# Designing a minibinder for a bacterial Nudix hydrolase domain-containing protein

Target sequence: MSFRLAAYAVCIEDGRVLLARHVPPEGGSNWTLPGGRVEQGEDPFDAVIREVAEETGCAAVVDRLLGVDSRLIPAACARAGVEHQNVGIFYRVRITGGRLRPEPNGEIAESVWTPIPDVAFLRRSSLVDIGLTLAQTLPATGHVAAVPVGGLIQH

Starting binder: SRRPFRSPADRERDRRGLRRAIAEFERWLEAYRAAEAAGGAGESPEERRERRERIRNLEEILRALRAAL

Backbone model:
């Protein structure tokens, strides 16, 4: 079994959410939130800012913590065929500068300000639905119940 | 049709992952609190405010993780 601690950015401006299109080397694509692994010794607050810069080219600030989600990915659904635990830290994030561009030497082909009503029609990671639900409901516990899945969490 | 709930084993695996994350954040919070208590020669008011904000952020994360157990 593998374990991942990750930090994700929910950037919402003018009824649009910033989404990143993940394209693995084997092809296909899946929309997700900007974000990724919290590195050893890294504060998740710093990790989310770093990941936004790496994946989108933009500078950002954290406005607040939205919540957390822990999700077990069965081996049958996991990219490496090994059961995978993902603990995601979700932040409300605001873009402060830079221009959107593809991730150099990475798997994010583009990032797009997407109208929130359009999200339902995208092939996407469940992280998107979790992040939007957290941002829209702001639960006092920082946790949301089961969220309908439009796609699998990427590995 | 009726859908089964997650098994007790699946729920326990989720709790193990949450406890691991909690332990990691507790270690970071302890380090930040030790630095706050020690203070620092030449530390600016801005550096102190930033450290206090990071402590508050870690405390919020821990509350959310514990609530999800």
């Amino acid at each position: 079994m593998s374990f991942r601690l990750a930090a994700y950015a929910v950037c919402i401006e003018d009824g649009r959410v910033l989404l990143a299109r993940h394209v693995p080397p084997e092809g296909g694509s899946n929309w997700t939130l900007p974000g990724g692994r919290v590195e050893q010794g890294e504060d998740p607050f710093d990790a989310v800012i770093r990941e936004v810069a790496e994946e989108t080219g933009c500078a950002a600030v954290v406005d607040r913590l939205l919540g957390v989600d822990s999700r077990l990915i069965p081996a049958a659904c996991a990219r490496a065929g090994v059961e995978h635990q993902n603990v995601g830290i979700f932040y409300r994030v605001r873009i402060t500068g830079g221009r959107l561009r593809p991730e150099p030497n990475g798997e994010i082909a583009e990032s797009v300000w997407t109208p929130i009503p359009d999200v339902a029609f995208l092939r996407r990671s469940s992280l998107v639905d979790i992040g939007l639900t957290l941002a829209q409901t702001l639960p006092a516990t920082g946790h949301v119940a089961a969220v309908p899945v439009g796609g699998l969490i990427q590995h | 049709s009726r859908r089964p709930f997650r098994s007790p084993a699946d729920r326990e695996r989720d709790r193990r992952g949450l406890r691991r994350a909690i332990a990691e954040f507790e270690r970071w919070l302890e380090a930040y609190r030790a630095a706050e208590a020690a203070g620092g020669a030449g530390e600016s008011p801005e550096e102190r405010r930033e450290r206090r904000e990071r402590i508050r952020n870690l405390e919020e994360i821990l509350r959310a993780l514990r609530a999800a157990l």

The structures and binding effects described here are computed predictions, not experimental measurements.

## Design 1

What does L18Q, in the starting binder's first helix, do to binding?

Prediction: Affinity is much lower, and the model cannot place the binder reliably. L18 rests against target S70, and a polar amide is probably a poor substitute for leucine in that contact. The starting binder remains the working design.

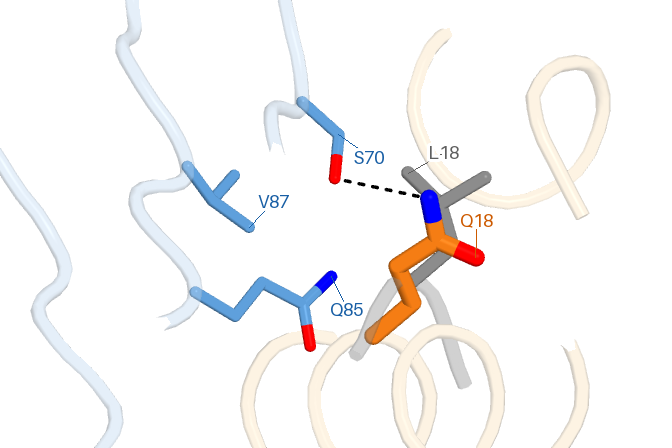
L18Q near target S70, Q85 and V87, with the old side chain gray, the new one orange and target residues blue. Only one of the repeated predictions is pictured each time, with dashes for its possible hydrogen bonds; the description keeps to bonds found in a majority of the models.

## Design 2

How does the binder fare with R20K/A64L, one mutation in each helix?

Prediction: Affinity is higher. K20 lies against target F3, as arginine did. L64 keeps alanine's contacts with target V68 and G142 and also reaches G67 and T141, while binder D14 gains a hydrogen bond to target S70. Leucine's broader coverage is a plausible cause, though neither mutation is tested alone. This becomes the working design.

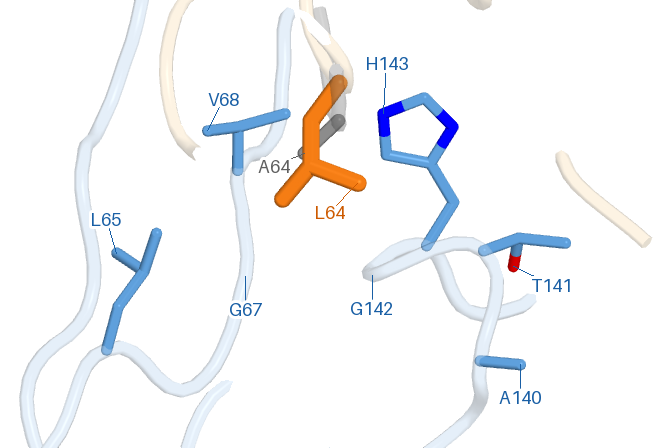
A64L beside target G67, V68, T141 and G142.

## Design 3

What follows from R2I/R54N, in the N-terminal loop and second helix?

Prediction: Affinity falls sharply, with no dependable binding pose. R2 has no lasting contact with the target, but R54 lies against target F45 and forms a salt bridge with D46. The shorter, neutral asparagine cannot form that bridge, making it the likelier culprit. Neither mutation is kept.

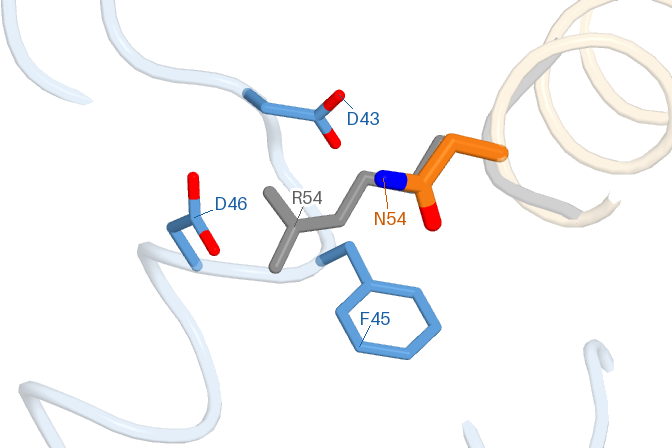
R54N overlaid on the earlier pose, near target D43, F45 and D46.

## Design 4

Does R2F/L58V, in the same loop and helix, change binding?

Prediction: Affinity is about the same. F2 finds a contact with target P148, while position 58 makes no consistent contact as leucine or valine. Binder Y32 stops packing against target D43. These changes may be minor or may cancel, and the working design stands.

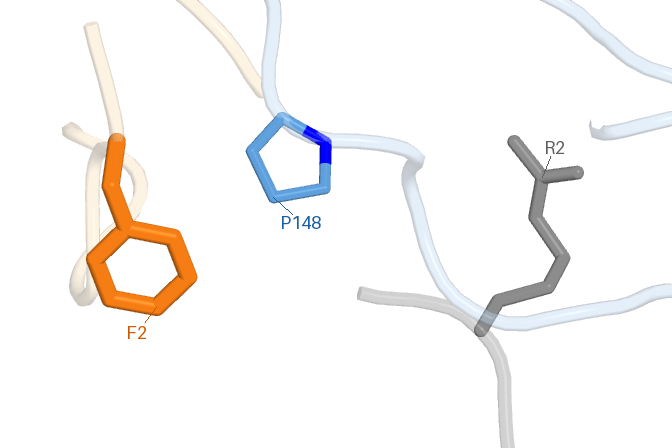
R2F beside target P148, with the old binder overlaid on the new pose.

## Design 5

What is the effect of R13Y in the first helix?

Prediction: Affinity is lower. R13 touches target M1 and forms a salt bridge with E83, whereas tyrosine lies against L72 instead. The hydrogen bond from binder D14 to target S70 also disappears. An aromatic contact apparently cannot make up for the charge pair, and R13 stays.

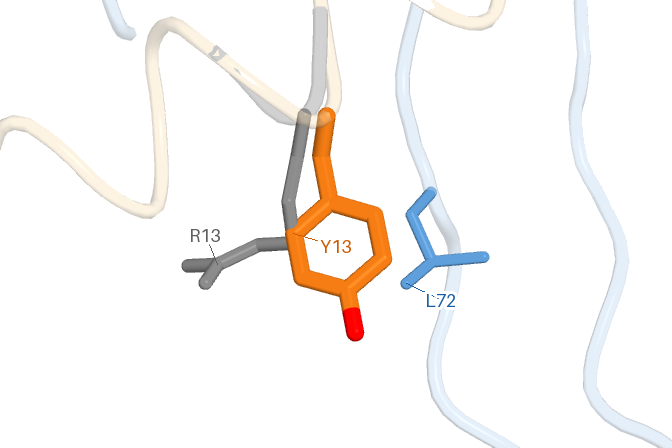
R13Y beside target L72, with the old binder overlaid on the new pose.

## Design 6

How does W28Q, further along the first helix, affect binding?

Prediction: Affinity is much higher. Tryptophan lies across target G41, E42 and P44. Glutamine instead hydrogen-bonds to the backbone of E42, and binder E24 gains a hydrogen bond to the backbone of target G41. This acidic loop, with its accessible backbone, seems to suit a slim polar side chain better than a bulky ring system. W28Q joins the working design.

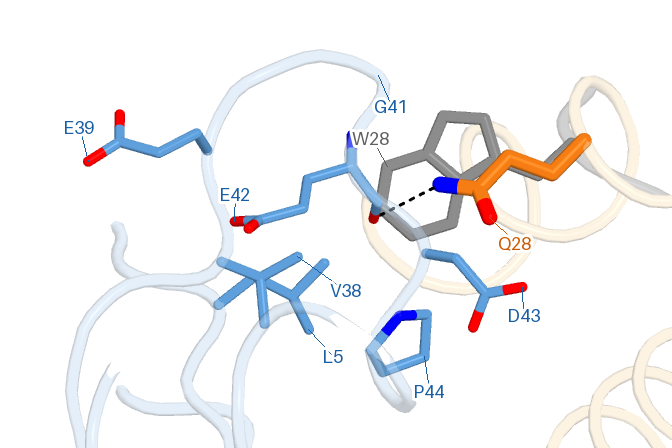
W28Q beside target G41, E42, D43 and P44.

## Design 7

What happens with F25L/N57F, one mutation in each helix?

Prediction: Affinity drops steeply, and the binder's placement becomes uncertain. F25 sits against target L5, P44 and I89. N57 contacts target F45 and Y91 and hydrogen-bonds to the latter. Phenylalanine at 57 cannot make that bond and may crowd the two rings, but leucine at 25 could also contribute. Both mutations are discarded.

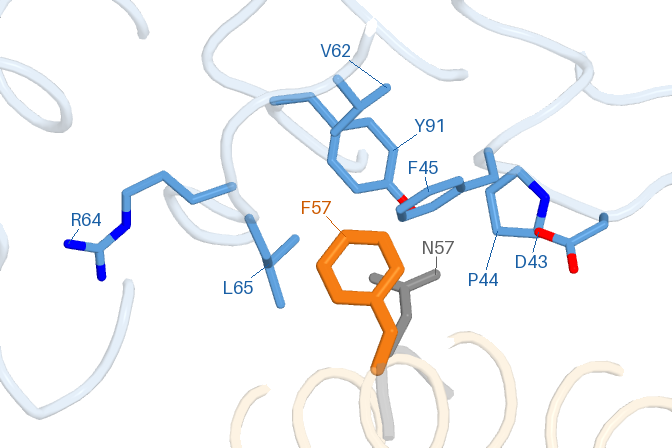
N57F overlaid on the earlier pose, near target F45 and Y91.

## Design 8

What comes of G17V/A21L, a turn apart in the first helix?

Prediction: Affinity is far lower. G17 only grazes the target, and A21 touches target V87. V17 now presses on target F3 and Q85, and L21 on F3, L5 and V87. However, binder L18 and K20 lose their contacts, and E24 loses its hydrogen bond. The added bulk probably props the helix away from the target's strands, so the small residues stay.

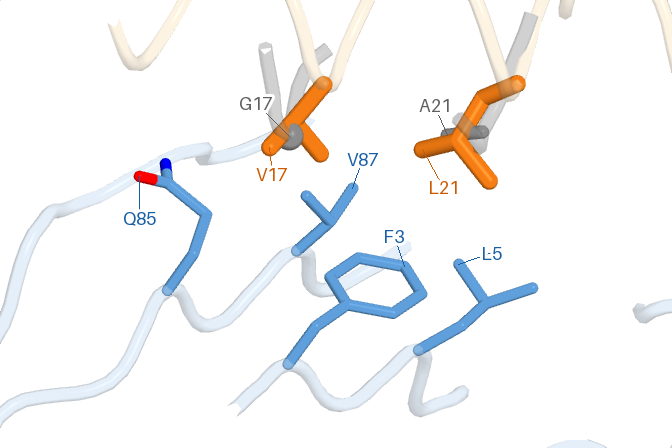
G17V/A21L facing target F3, L5, Q85 and V87.

## Design 9

How does D10E/E60R, in the first and second helices, alter binding?

Prediction: Affinity is much lower, and the binder adopts a different pose. D10 sits near the like-charged target E83, while E10 has no stable contact. E60 lies against target L65, but R60 contacts F45 and forms a salt bridge with D46. That bridge belongs to a rearranged interface, which may have sacrificed more than it gained. The pair is dropped.

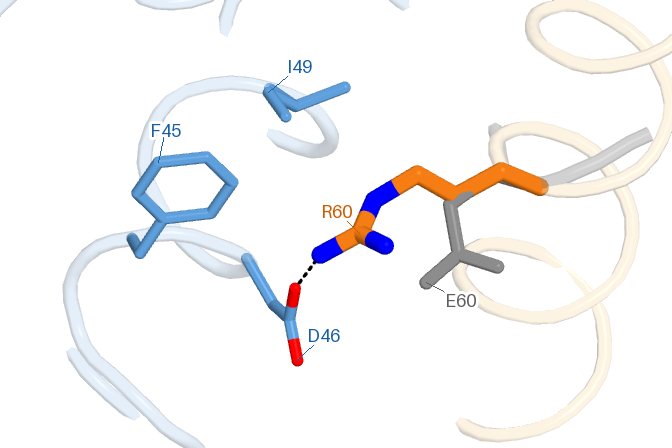
E60R near target F45 and D46, with the old binder overlaid on the new pose.

## Design 10

What does R6Y/E60F, in the N-terminal loop and second helix, do?

Prediction: Affinity declines greatly, and no convincing pose emerges. R6 only brushes target L72, and E60 rests on target L65, so the contacts offer little explanation. Both designs that replace E60 fare badly, which hints that glutamate matters, but each carries a second mutation. The working design is unchanged.

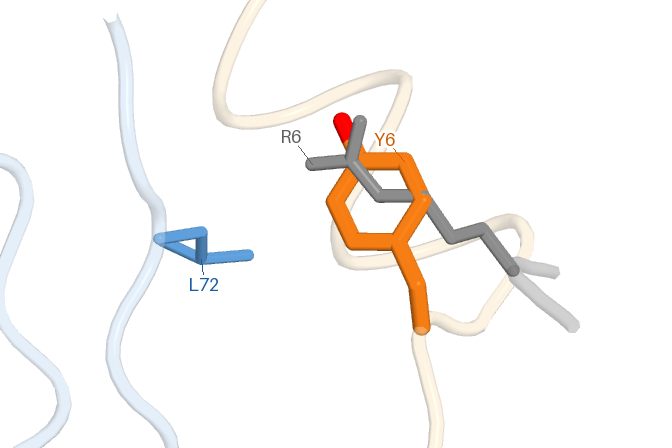
R6Y overlaid on the earlier pose, near target L72.

## Design 11

What is the result of L65V, near the end of the second helix?

Prediction: Affinity is lower. Both side chains contact target V68, and the only interaction lost is binder E24's distant hydrogen bond, so the cause is unclear. Valine is shorter and less suited to helices, and may hold this end less snugly. Leucine is retained.

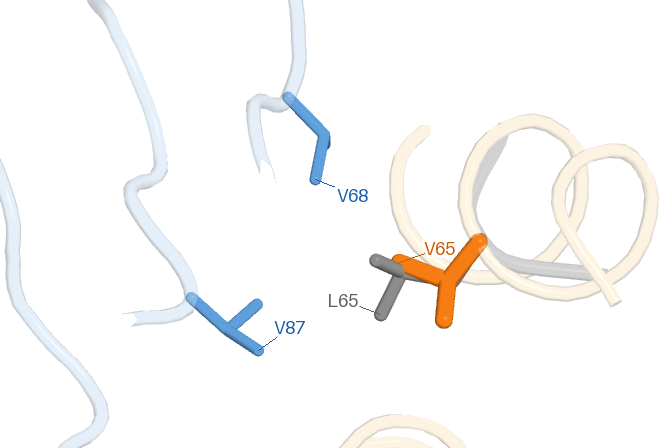
L65V near target V68 and V87.

## Design 12

How does the binder respond to F25I/E53R, one mutation in each helix?

Prediction: Affinity rises. I25 keeps phenylalanine's contact with target P44 but gives up L5 and I89. R53 lies against target F45, as glutamate did. Binder Q28 now packs against target D43 and binder R54 against F45, although E24's hydrogen bond is lost. A positive charge near the acidic D43 and D46 may help, as may a smaller residue at 25, but their effects cannot be separated. Both enter the working design.

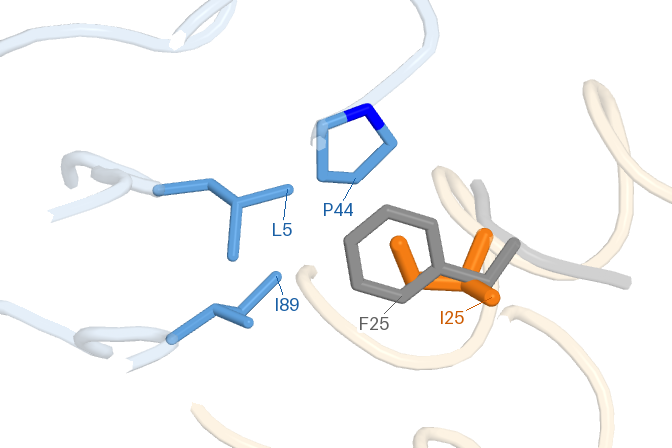
F25I facing target L5, P44 and I89.

## Design 13

What follows from L64K/A68F at the end of the second helix?

Prediction: Affinity is far lower, with no well-defined complex. L64 covers target G67, V68 and G142, while A68 just reaches target H143. Lysine may bury a charge where a nonpolar group fits, or phenylalanine may lack room. Neither is adopted.

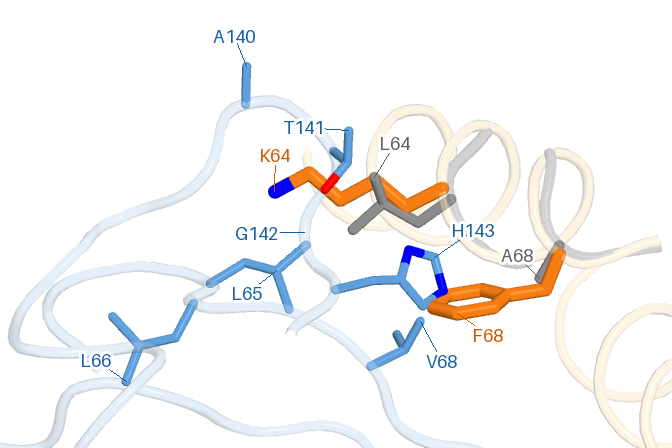
L64K/A68F overlaid on the earlier pose, near target V68, G142 and H143.

## Design 14

Does D14E, in the first helix, make a difference?

Prediction: Affinity is essentially unchanged. D14 hydrogen-bonds to target S70 and Q85. The longer glutamate lies against L72 and has a backbone-mediated hydrogen bond with Q85, while binder D10 comes close to the like-charged target E83. The exchange seems roughly even, and D14 stays.

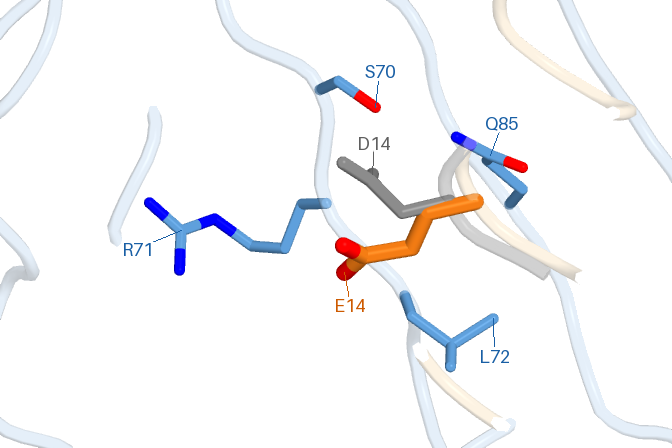
D14E among target S70, L72 and Q85.

## Design 15

What does E50M, in the second helix, do to binding?

Prediction: Affinity holds about steady. Glutamate skims target F45, and methionine packs against it. Meanwhile, binder R54 loses its contact with that ring and binder L58 loses target P44. The new contact may simply replace existing ones, and E50M is not kept.

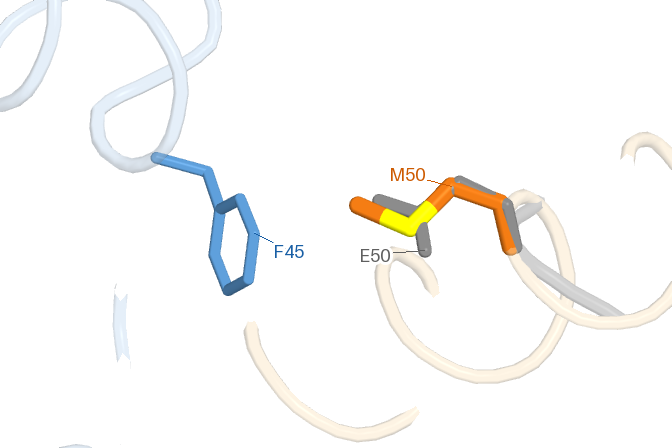
E50M beside target F45.

## Design 16

What is the effect of L64F in the second helix?

Prediction: Affinity is much the same. Phenylalanine keeps leucine's contacts with target G67, V68 and G142, and adds L65, T141 and a backbone-mediated hydrogen bond with H143. Binder R63 also hydrogen-bonds to the backbone of target A140. The extra contacts bring no clear benefit, perhaps because leucine already covers the useful surface. L64 stays.

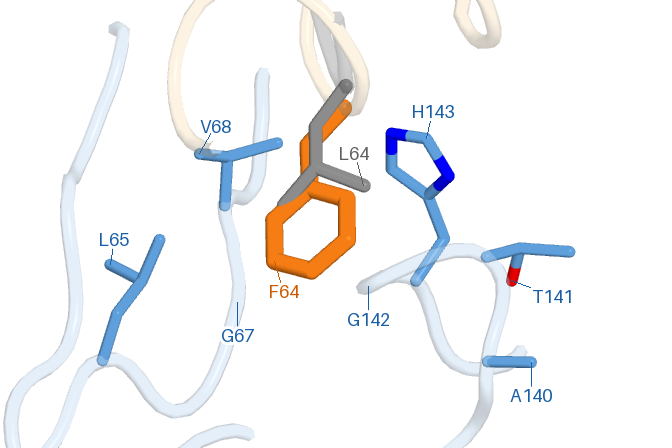
L64F beside target L65, G67, V68, T141, G142 and H143.

## Design 17

What happens with R54Y/N57M, both in the second helix?

Prediction: Affinity is much lower, and the model settles on no trustworthy pose. R54 forms salt bridges with target D43 and D46, and N57 hydrogen-bonds to target Y91, with both touching F45. Tyrosine lacks the charge and methionine the amide, so either loss could be responsible. Both mutations are rejected.

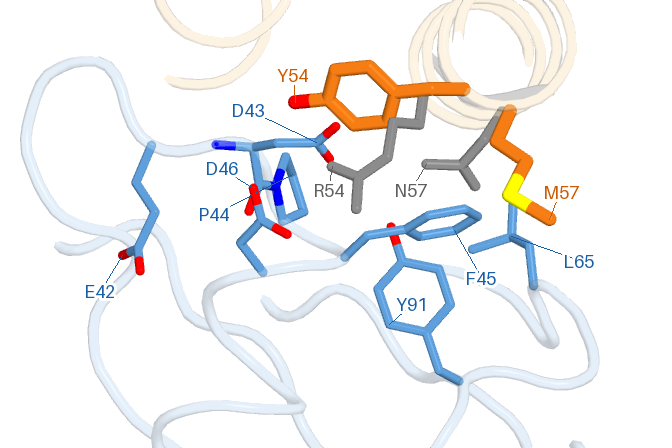
R54Y/N57M overlaid on the earlier pose, near target D43, F45, D46 and Y91.

## The final binder and what the target favors

The best binder is design 12, which carries R20K/F25I/W28Q/E53R/A64L. Its interface is modelled with confidence, and its predicted affinity is far higher than that of the starting binder.

Final sequence: SRRPFRSPADRERDRRGLRKAIAEIERQLEAYRAAEAAGGAGESPEERRERRRRIRNLEEILRLLRAAL

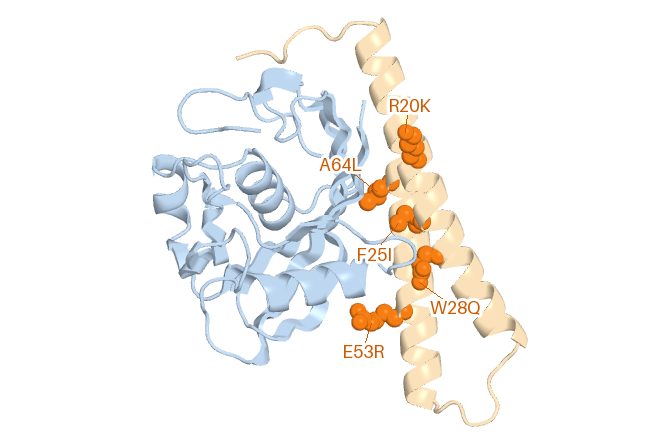
The final complex, with the target pale blue, the binder pale orange and side chains that differ from the start as orange spheres.

Around target residues 41 to 46, the predictions favor polar and positive side chains. Glutamine in place of tryptophan at binder position 28 gives the clearest gain. Binder R54 pairs with target D43 and D46, binder R53 rests on target F45, and binder N57 hydrogen-bonds to target Y91. Every design replacing R54 or N57 has much lower predicted affinity, although none changes either alone.

Along the first helix, the predictions favor arginine at 13 for target E83, either acidic residue at 14 near target Q85, and leucine at 18 against target S70. Positions 17 and 21 appear to need small residues, while isoleucine at 25 suffices against target P44.

In the second helix, nonpolar residues cover the target's strands. Binder I61 meets target L65 and I89, and leucine or phenylalanine at 64 and leucine at 65 meet target V68. Binder E60 is best left in place, on less direct evidence.

The predictions argue against removing the salt bridges, making position 18 polar, shortening position 65 or enlarging 17 and 21 together. They also give little reason to add contacts for their own sake, since several designs gain them without any rise in predicted affinity.